A phenylalanine on a strand of the target, a DUF2199 domain-containing protein from Streptomyces, lay at the heart of this site, in a surface rich in arginines. An 84-residue minibinder met it mainly through its first helix and fifth strand. All structures and outcomes here were computed, and no affinity was measured.

Target sequence: MPEHRQRIAYGTREADVVSPCGTVVELQWGPLDRLHIQERELVYGAMVWLFFAVDAHIKGRLRLQLEPGKELVFFNWRSPRETIDACRRPIYLDLGQSDQVEGQHLVLKLGRTYPQRGWLRGNGWLYTAESFHNWMAHSIPLTPWLPAQPREEHTAA

Starting binder: MKKEVVISKLEKVGDRWIADVTSNDGKKKRYIIEPSEDKKSLIVYDENGKILYPFETDEDDDYSLDEIGALVEFAADYEEAVNN

Folding the sequences together gives this model.
Amino acid sequence: MPEHRQRIAYGTREADVVSPCGTVVELQWGPLDRLHIQERELVYGAMVWLFFAVDAHIKGRLRLQLEPGKELVFFNWRSPRETIDACRRPIYLDLGQSDQVEGQHLVLKLGRTYPQRGWLRGNGWLYTAESFHNWMAHSIPLTPWLPAQPREEHTAA
Amino acid sequence: MKKEVVISKLEKVGDRWIADVTSNDGKKKRYIIEPSEDKKSLIVYDENGKILYPFETDEDDDYSLDEIGALVEFAADYEEAVNN
């Protein structure tokens, strides 16, 4: 049945992509409850999550703090996905494009996270969506995207 | 070895919080946290009064010590990253 094939690709079959190295990439646009997250991680083992966060970033609910010359970035995310804390595998967020990042389509890999009532704050690394796609499809190693110098360096360095 | 931050003391004094932090390598630092005037941020200072990080918040007037502790750990990670 065609609907079952499409749902396997986008819905009930959460294994959307298997990279050449065998890592499963789970793409999630909608909510996924805690039990389903745990089940997928157990079944797939070597996997990563890619969550949709374009609206959060564009609308300012997920804001980045970029430091010149530093690969590690910091973020503050108001009203995050409720089940992020259930994920024990690497988490990537599709941020889309914004002027804050020179119009680049970026993906944020989460590092350490610090939940605080209604917020998720933390650090991580940015990659272009192209770099992430090349890793996912061809196992080309991810290369961090470095932000251009913010104007703040004019006075403080 | 990855540097790990441990809060050794955290207390509220008036409208401020004071946190003493120790890393695995024995380095000690003090942070001061206070609400901004409009209550839309929590501001973290180093012991010299330099602003390290303003945390945008929802206009909230009641934070537990656990919540402040998480912000202190973030601020310590942030300071480590920008100074190294």
């Amino acid at each position: 049945m065609p609907e079952h094939r499409q749902r396997i690709a986008y819905g009930t079959r959460e294994a959307d992509v298997v990279s050449p190295c065998g890592t499963v990439v789970e793409l999630q646009w909608g909510p996924l409850d805690r039990l389903h997250i745990q089940e997928r991680e157990l079944v797939y083992g070597a996997m990563v999550w890619l969550f949709f966060a374009v609206d959060a970033h564009i609308k300012g609910r997920l804001r980045l703090q970029l430091e010149p010359g530093k690969e590690l970035v910091f973020f503050n995310w108001r009203s995050p996905r409720e089940t992020i804390d259930a994920c024990r595998r690497p988490i990537y967020l599709d941020l889309g494009q914004s002027d804050q990042v020179e119009g680049q389509h970026l993906v944020l890999k989460l590092g350490r996270t610090y939940p605080q009532r209604g917020w998720l704050r933390g650090n991580g690394w940015l990659y272009t969506a192209e770099s992430f796609h090349n890793w996912m499809a061809h196992s080309i190693p991810l290369t961090p995207w470095l932000p251009a110098q913010p104007r703040e360096e004019h006075t403080a360095a | 070895m990855k540097k790990e931050v441990v809060i050794s003391k955290l207390e509220k004094v008036g409208d401020r919080w004071i946190a003493d932090v120790t890393s695995n390598d024995g380095k000690k630092k003090r942070y001061i946290i206070e609400p901004s005037e409009d209550k839309k941020s929590l501001i973290v200072y180093d012991e010299n009064g330099k602003i390290l990080y303003p945390f945008e918040t929802d206009e909230d007037d009641d934070y537990s010590l656990d919540e402040i502790g998480a912000l202190v750990e973030f601020a310590a990670d942030y300071e480590e990253a920008v100074n190294n």

Trial 1 made the substitution A70K in the binder's helix, where alanine had grazed target Y114 and P115. Predicted affinity was about maintained relative to the starting design. The lysine lay against Y114, but the extra contact apparently added little.

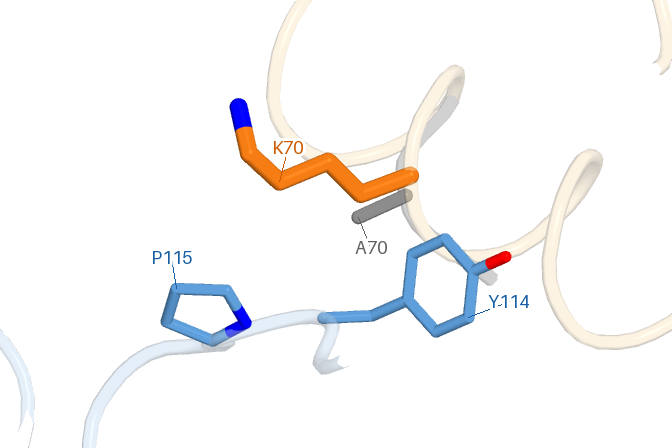
A70K near target Y114 and P115, with the old side chain gray, the new one orange and target residues blue. Dashes in these pictures mark polar contacts in a single prediction; the text goes by what most predictions agree on, which may be fewer bonds.

Trial 2 combined F55Y and D77Q. Binder F55, on the strand, had rested on target R121, while helix residue D77 had touched target F74, formed a salt bridge with R112 and hydrogen-bonded to Y114. The pair gave a worse predicted binder, which could not be placed reliably. Losing the charge opposite R112 may have mattered, though neither substitution was tried alone.

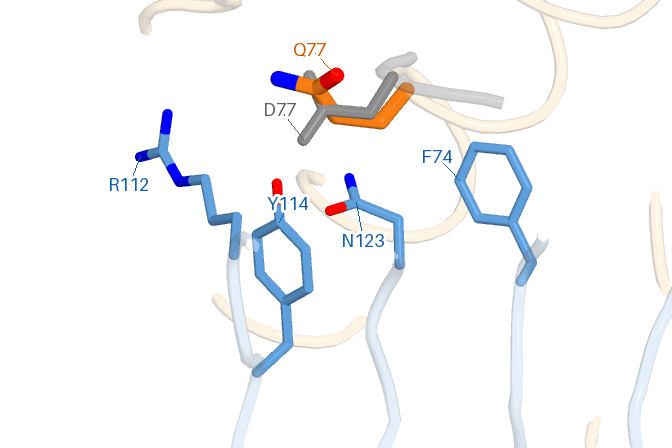
D77Q with target F74, R112, Y114 and N123.

Trial 3 paired Y53Q with Y78V. Binder Y53 had hydrogen-bonded to target Q65 and N76; Y78 had leaned on target E67 and F74 and hydrogen-bonded to E67. Compared with the best design so far, predicted affinity hardly changed. Q53 only brushed Q65, V78 still met target F74, and binder F55 left R121. The tyrosines' hydrogen bonds seemed dispensable here.

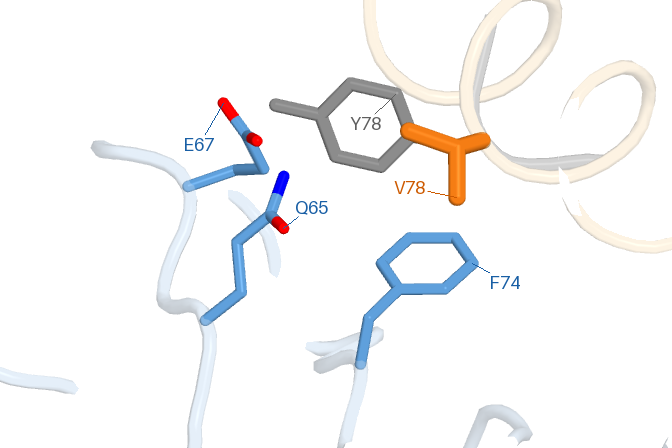
Y78V with target Q65, E67 and F74.

Trial 4 introduced E56P and F74Y. Binder E56 had lain against target W119, its backbone hydrogen-bonded to R121, and binder F74 had nestled among target F74, Y114, R121 and G122. Modelled affinity held about steady. Proline kept those contacts and reached N76, the tyrosine added hydrogen bonds to N76 and the F75 backbone, and binder D58 paired with target R78. Gains and costs may have cancelled.

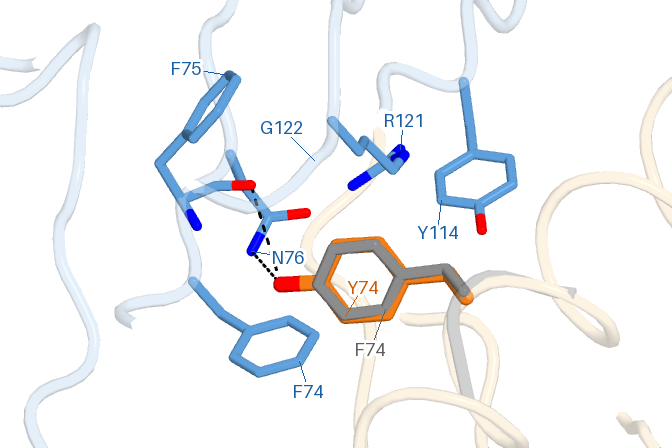
F74Y with target F74, F75, N76, Y114, R121 and G122.

Trial 5 joined Y53E, at the tyrosine bonded to target Q65 and N76, with I68K, at a helix position without steady target contact. The result was a far worse predicted binder, with no dependable placement. Since Y53 had already proved replaceable, the new charges were suspects, perhaps through lysine disturbing the binder's own fold.

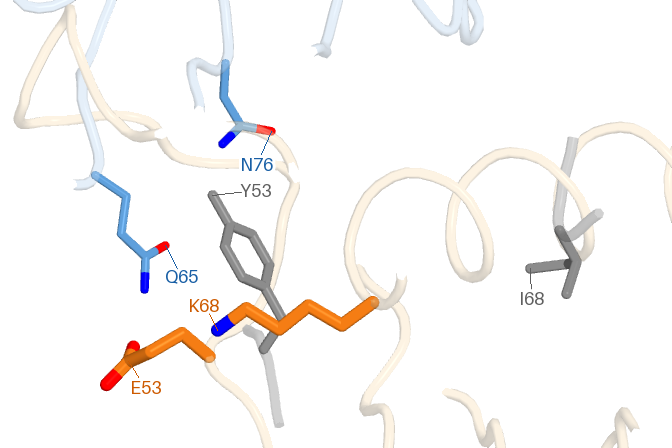
Y53E and I68K laid onto the earlier design's pose, with target Q65 and N76.

Trial 6 tested A70N, again at the alanine skimming target Y114 and P115. Against the best design so far, the variant showed essentially no change in computed affinity. Asparagine hydrogen-bonded to the P115 backbone, perhaps merely replacing a bond to water.

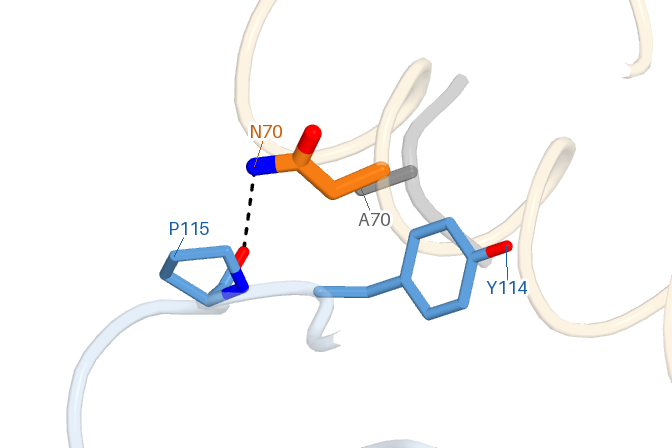
A70N with target Y114 and P115.

Trial 7 brought together E56K and D77Y, replacing the binder's acids beside target W119 and R112, respectively. Predicted affinity fell sharply, and the binding geometry became uncertain. Removing two negative charges and adding a positive one probably suited this arginine-rich surface poorly, although tyrosine's bulk could also have interfered.

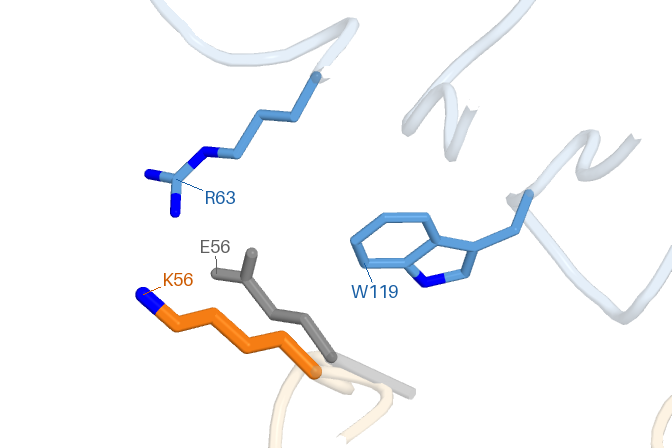
E56K laid onto the earlier design's pose, with target R63 and W119.

Trial 8 made L71V and Y78F in the helix. Binder L71 had pressed against target Q116 and R121, and Y78 against target E67 and F74. This was a much worse binder in the prediction, with no trustworthy complex. The shorter, branched valine may have fitted the helix and interface poorly. The lost hydroxyl alone was an unlikely cause, since Y78V had been tolerated.

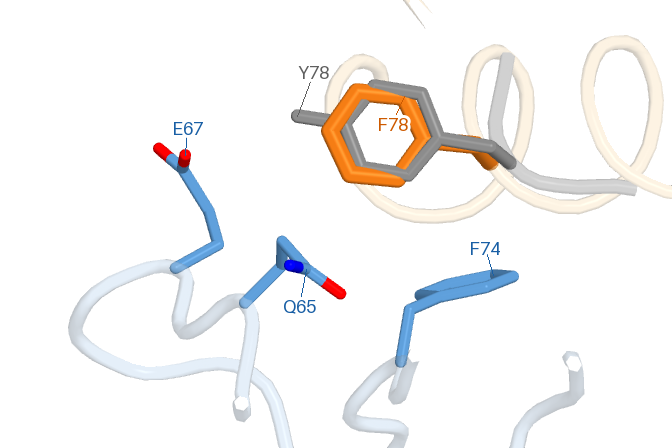
Y78F with target Q65, E67 and F74.

Trial 9 combined Y53I, at the tyrosine facing target Q65 and N76, with D58L, at a loop aspartate lightly touching target R78 and W119. Relative to the best design so far, the variant lost predicted affinity. Its position on the target was unresolved. Trading an acid near an arginine for a hydrophobic group was one possible cause.

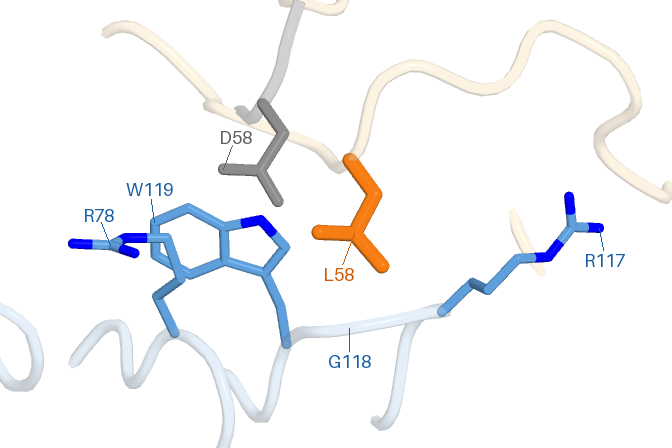
D58L with target R78, R117, G118 and W119.

Trial 10 tried Y53A alone, removing the side chain bonded to target Q65 and N76. Expected affinity stayed about level. Alanine made no lasting contact, binder F55 left R121, Y78 lost its bond to target E67, and binder F74 reached N76. The tyrosine at 53 thus appeared optional in this design.

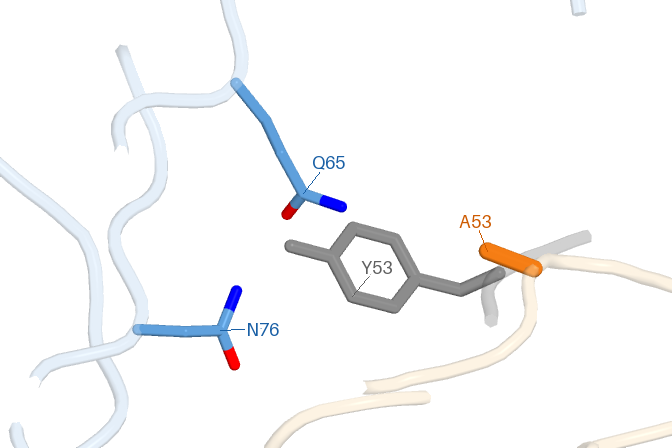
Y53A with target Q65 and N76.

Trial 11 made T57V in the loop after the binder's strand, where threonine had just reached target W119 and R121. It gave a far better predicted binder and became the best design so far. Valine touched the same residues and Q116, all lightly, so the contacts did not explain so large a gain. Replacing a hydroxyl with a methyl may have eased burial at nearly constant size.

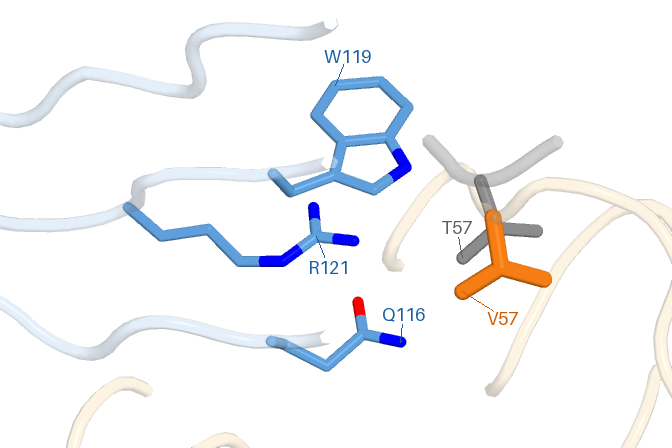
T57V with target Q116, W119 and R121.

Trial 12, built on T57V, paired K3M with V57F. Binder K3 had no persistent target contact, and V57 had skirted target Q116, W119 and R121. Compared with the best design so far, predicted affinity dropped steeply, and no reliable arrangement emerged. Phenylalanine may have been too large for the space, though K3M could have contributed.

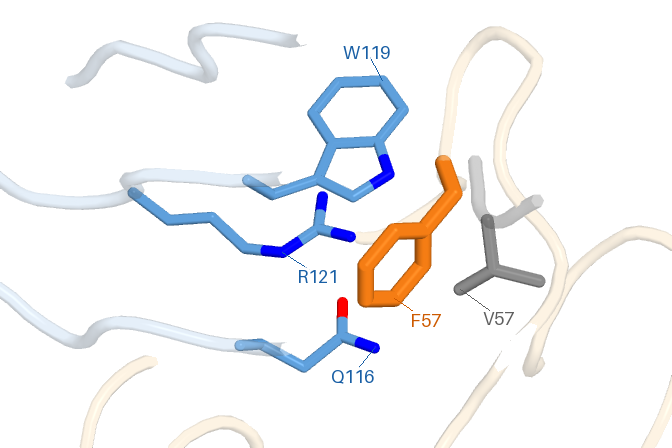
V57F laid onto the earlier design's pose, with target Q116, W119 and R121.

Trial 13 tested E56A. In the T57V design, binder E56 had formed a salt bridge with target R63 alongside its W119 and R121 contacts. Modelled affinity decreased greatly. Alanine kept the W119 contact and backbone bond but lost the bridge, the likely cost. E56P had been tolerated, but alongside F74Y and in a design lacking that bridge.

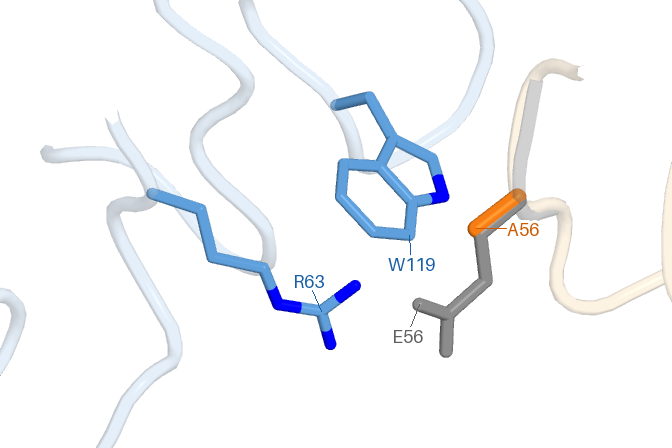
E56A with target R63 and W119.

Trial 14 combined Y53H and Y78F, replacing the binder tyrosines hydrogen-bonded to target N76 and E67, respectively. They made a far worse predicted binder. H53 scarcely reached Q65, while F78 lay against target Q65 and F74. Both hydrogen bonds were gone, but their loss had been tolerated earlier, so the contacts left the drop unexplained.

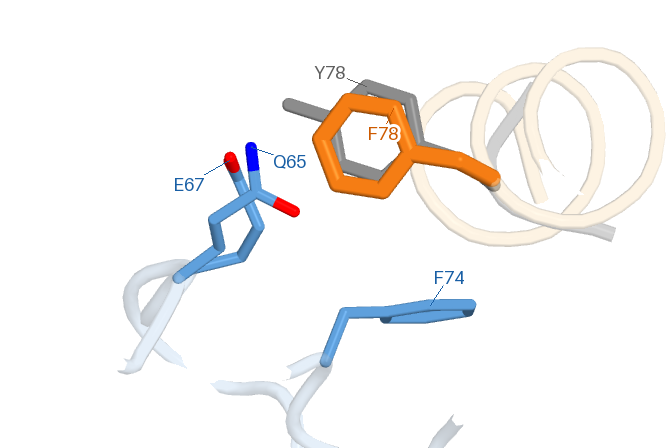
Y78F with target Q65, E67 and F74.

Trial 15 paired F74Y, at the binder ring among target F74, Y114, R121 and G122, with N84Q, at the terminal residue whose backbone bonded to target K70. The variant gained predicted affinity over the best design so far, and both substitutions were carried forward. Q84 kept the backbone bond, while Y74 kept the ring's contacts and added hydrogen bonds to N76 and the F75 backbone. These plausibly helped, though F74Y was never isolated and had brought no net gain with E56P.

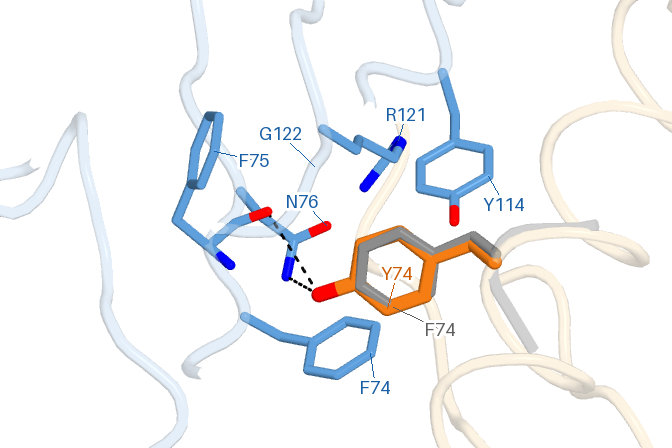
F74Y with target F74, F75, N76, Y114, R121 and G122.

Trial 16 introduced K2L and A81V. Binder K2 had by then no steady target contact, and A81 had touched target F74. Computed affinity increased, and both were kept. L2 settled against target L72 and R112, the backbones of L2 and K3 bonded to R112, and V81 spanned target K70, L72 and F74. Binder D77 gained a bond to N123, while some helix contacts, including E73's bridge to R112, disappeared. Fuller hydrophobic coverage and one less positive charge near R112 probably outweighed those losses.

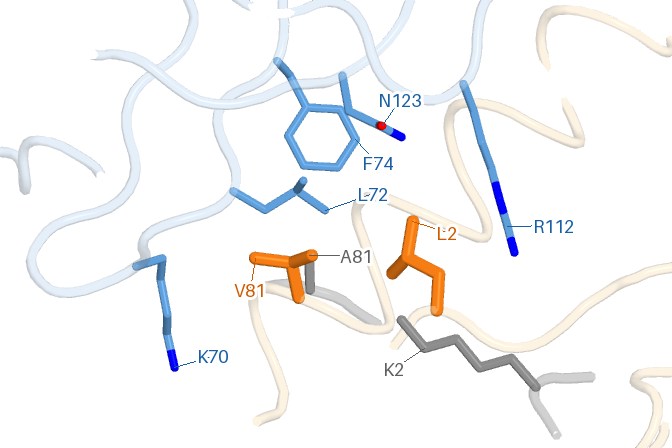
A81V and K2L with target K70, L72, F74, R112 and N123.

Trial 17 made Y74I and Y78W, at the binder tyrosines that had both touched target F74 and hydrogen-bonded to N76 and E67, respectively. Predicted binding was about unchanged, so neither was kept. I74 retained target F74, Y114 and R121 without the hydrogen bonds, and W78 extended to L66. Binder L2 and K3 released R112, while E73 regained it. The larger ring may have offset the losses.

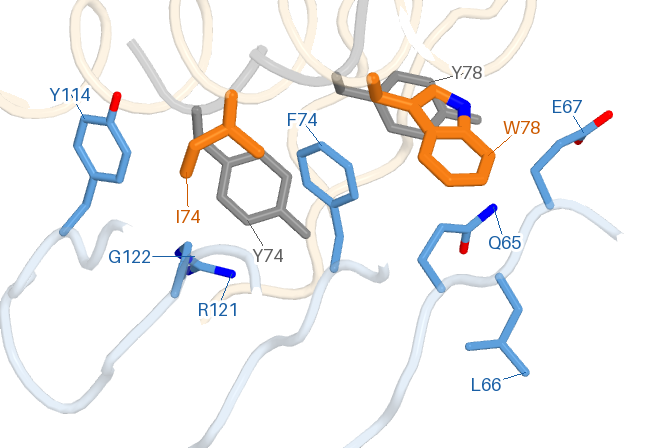
Y74I and Y78W with target Q65, L66, E67, F74, Y114, R121 and G122.

The best design overall came from trial 16 and carried K2L, T57V, F74Y, A81V and N84Q. Its interface was modelled with confidence, and its predicted binding was far better than at the start.

Final binder: MLKEVVISKLEKVGDRWIADVTSNDGKKKRYIIEPSEDKKSLIVYDENGKILYPFEVDEDDDYSLDEIGALVEYAADYEEVVNQ

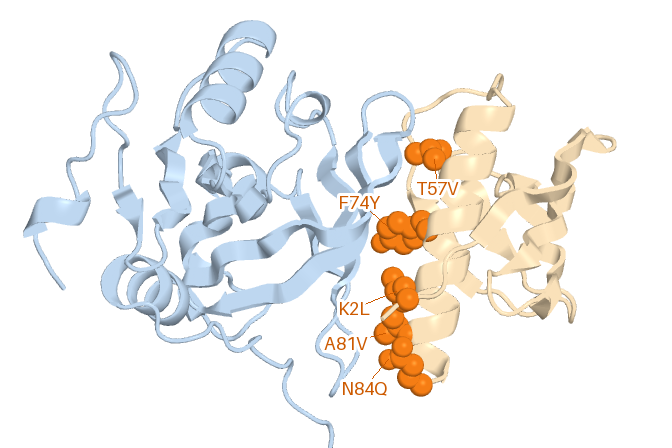
The final complex, with the target pale blue, the binder pale orange and side chains differing from the start as orange spheres.

The predictions favored hydrophobic coverage of target L72, F74 and Y114, bordered by acids facing the arginines. Binder Y74 and Y78 formed the centre, though other hydrophobic combinations were tolerated, with L71 on one side and L2 and V81 on the other. E56 paired with target R63, E4 and D77 with R112, and D60 and binder E67 with R117. The clearest single-substitution evidence supported valine at 57 and, alongside it, glutamate at 56. Position 70 tolerated both replacements, and 53 could be trimmed to alanine.

The predictions disfavored alanine at 56 once the R63 bridge had formed. On the weaker evidence of paired substitutions, they also argued against removing the acids at 58 or 77, adding lysine at 56 or 68, shortening L71, or placing phenylalanine at 57 or 78.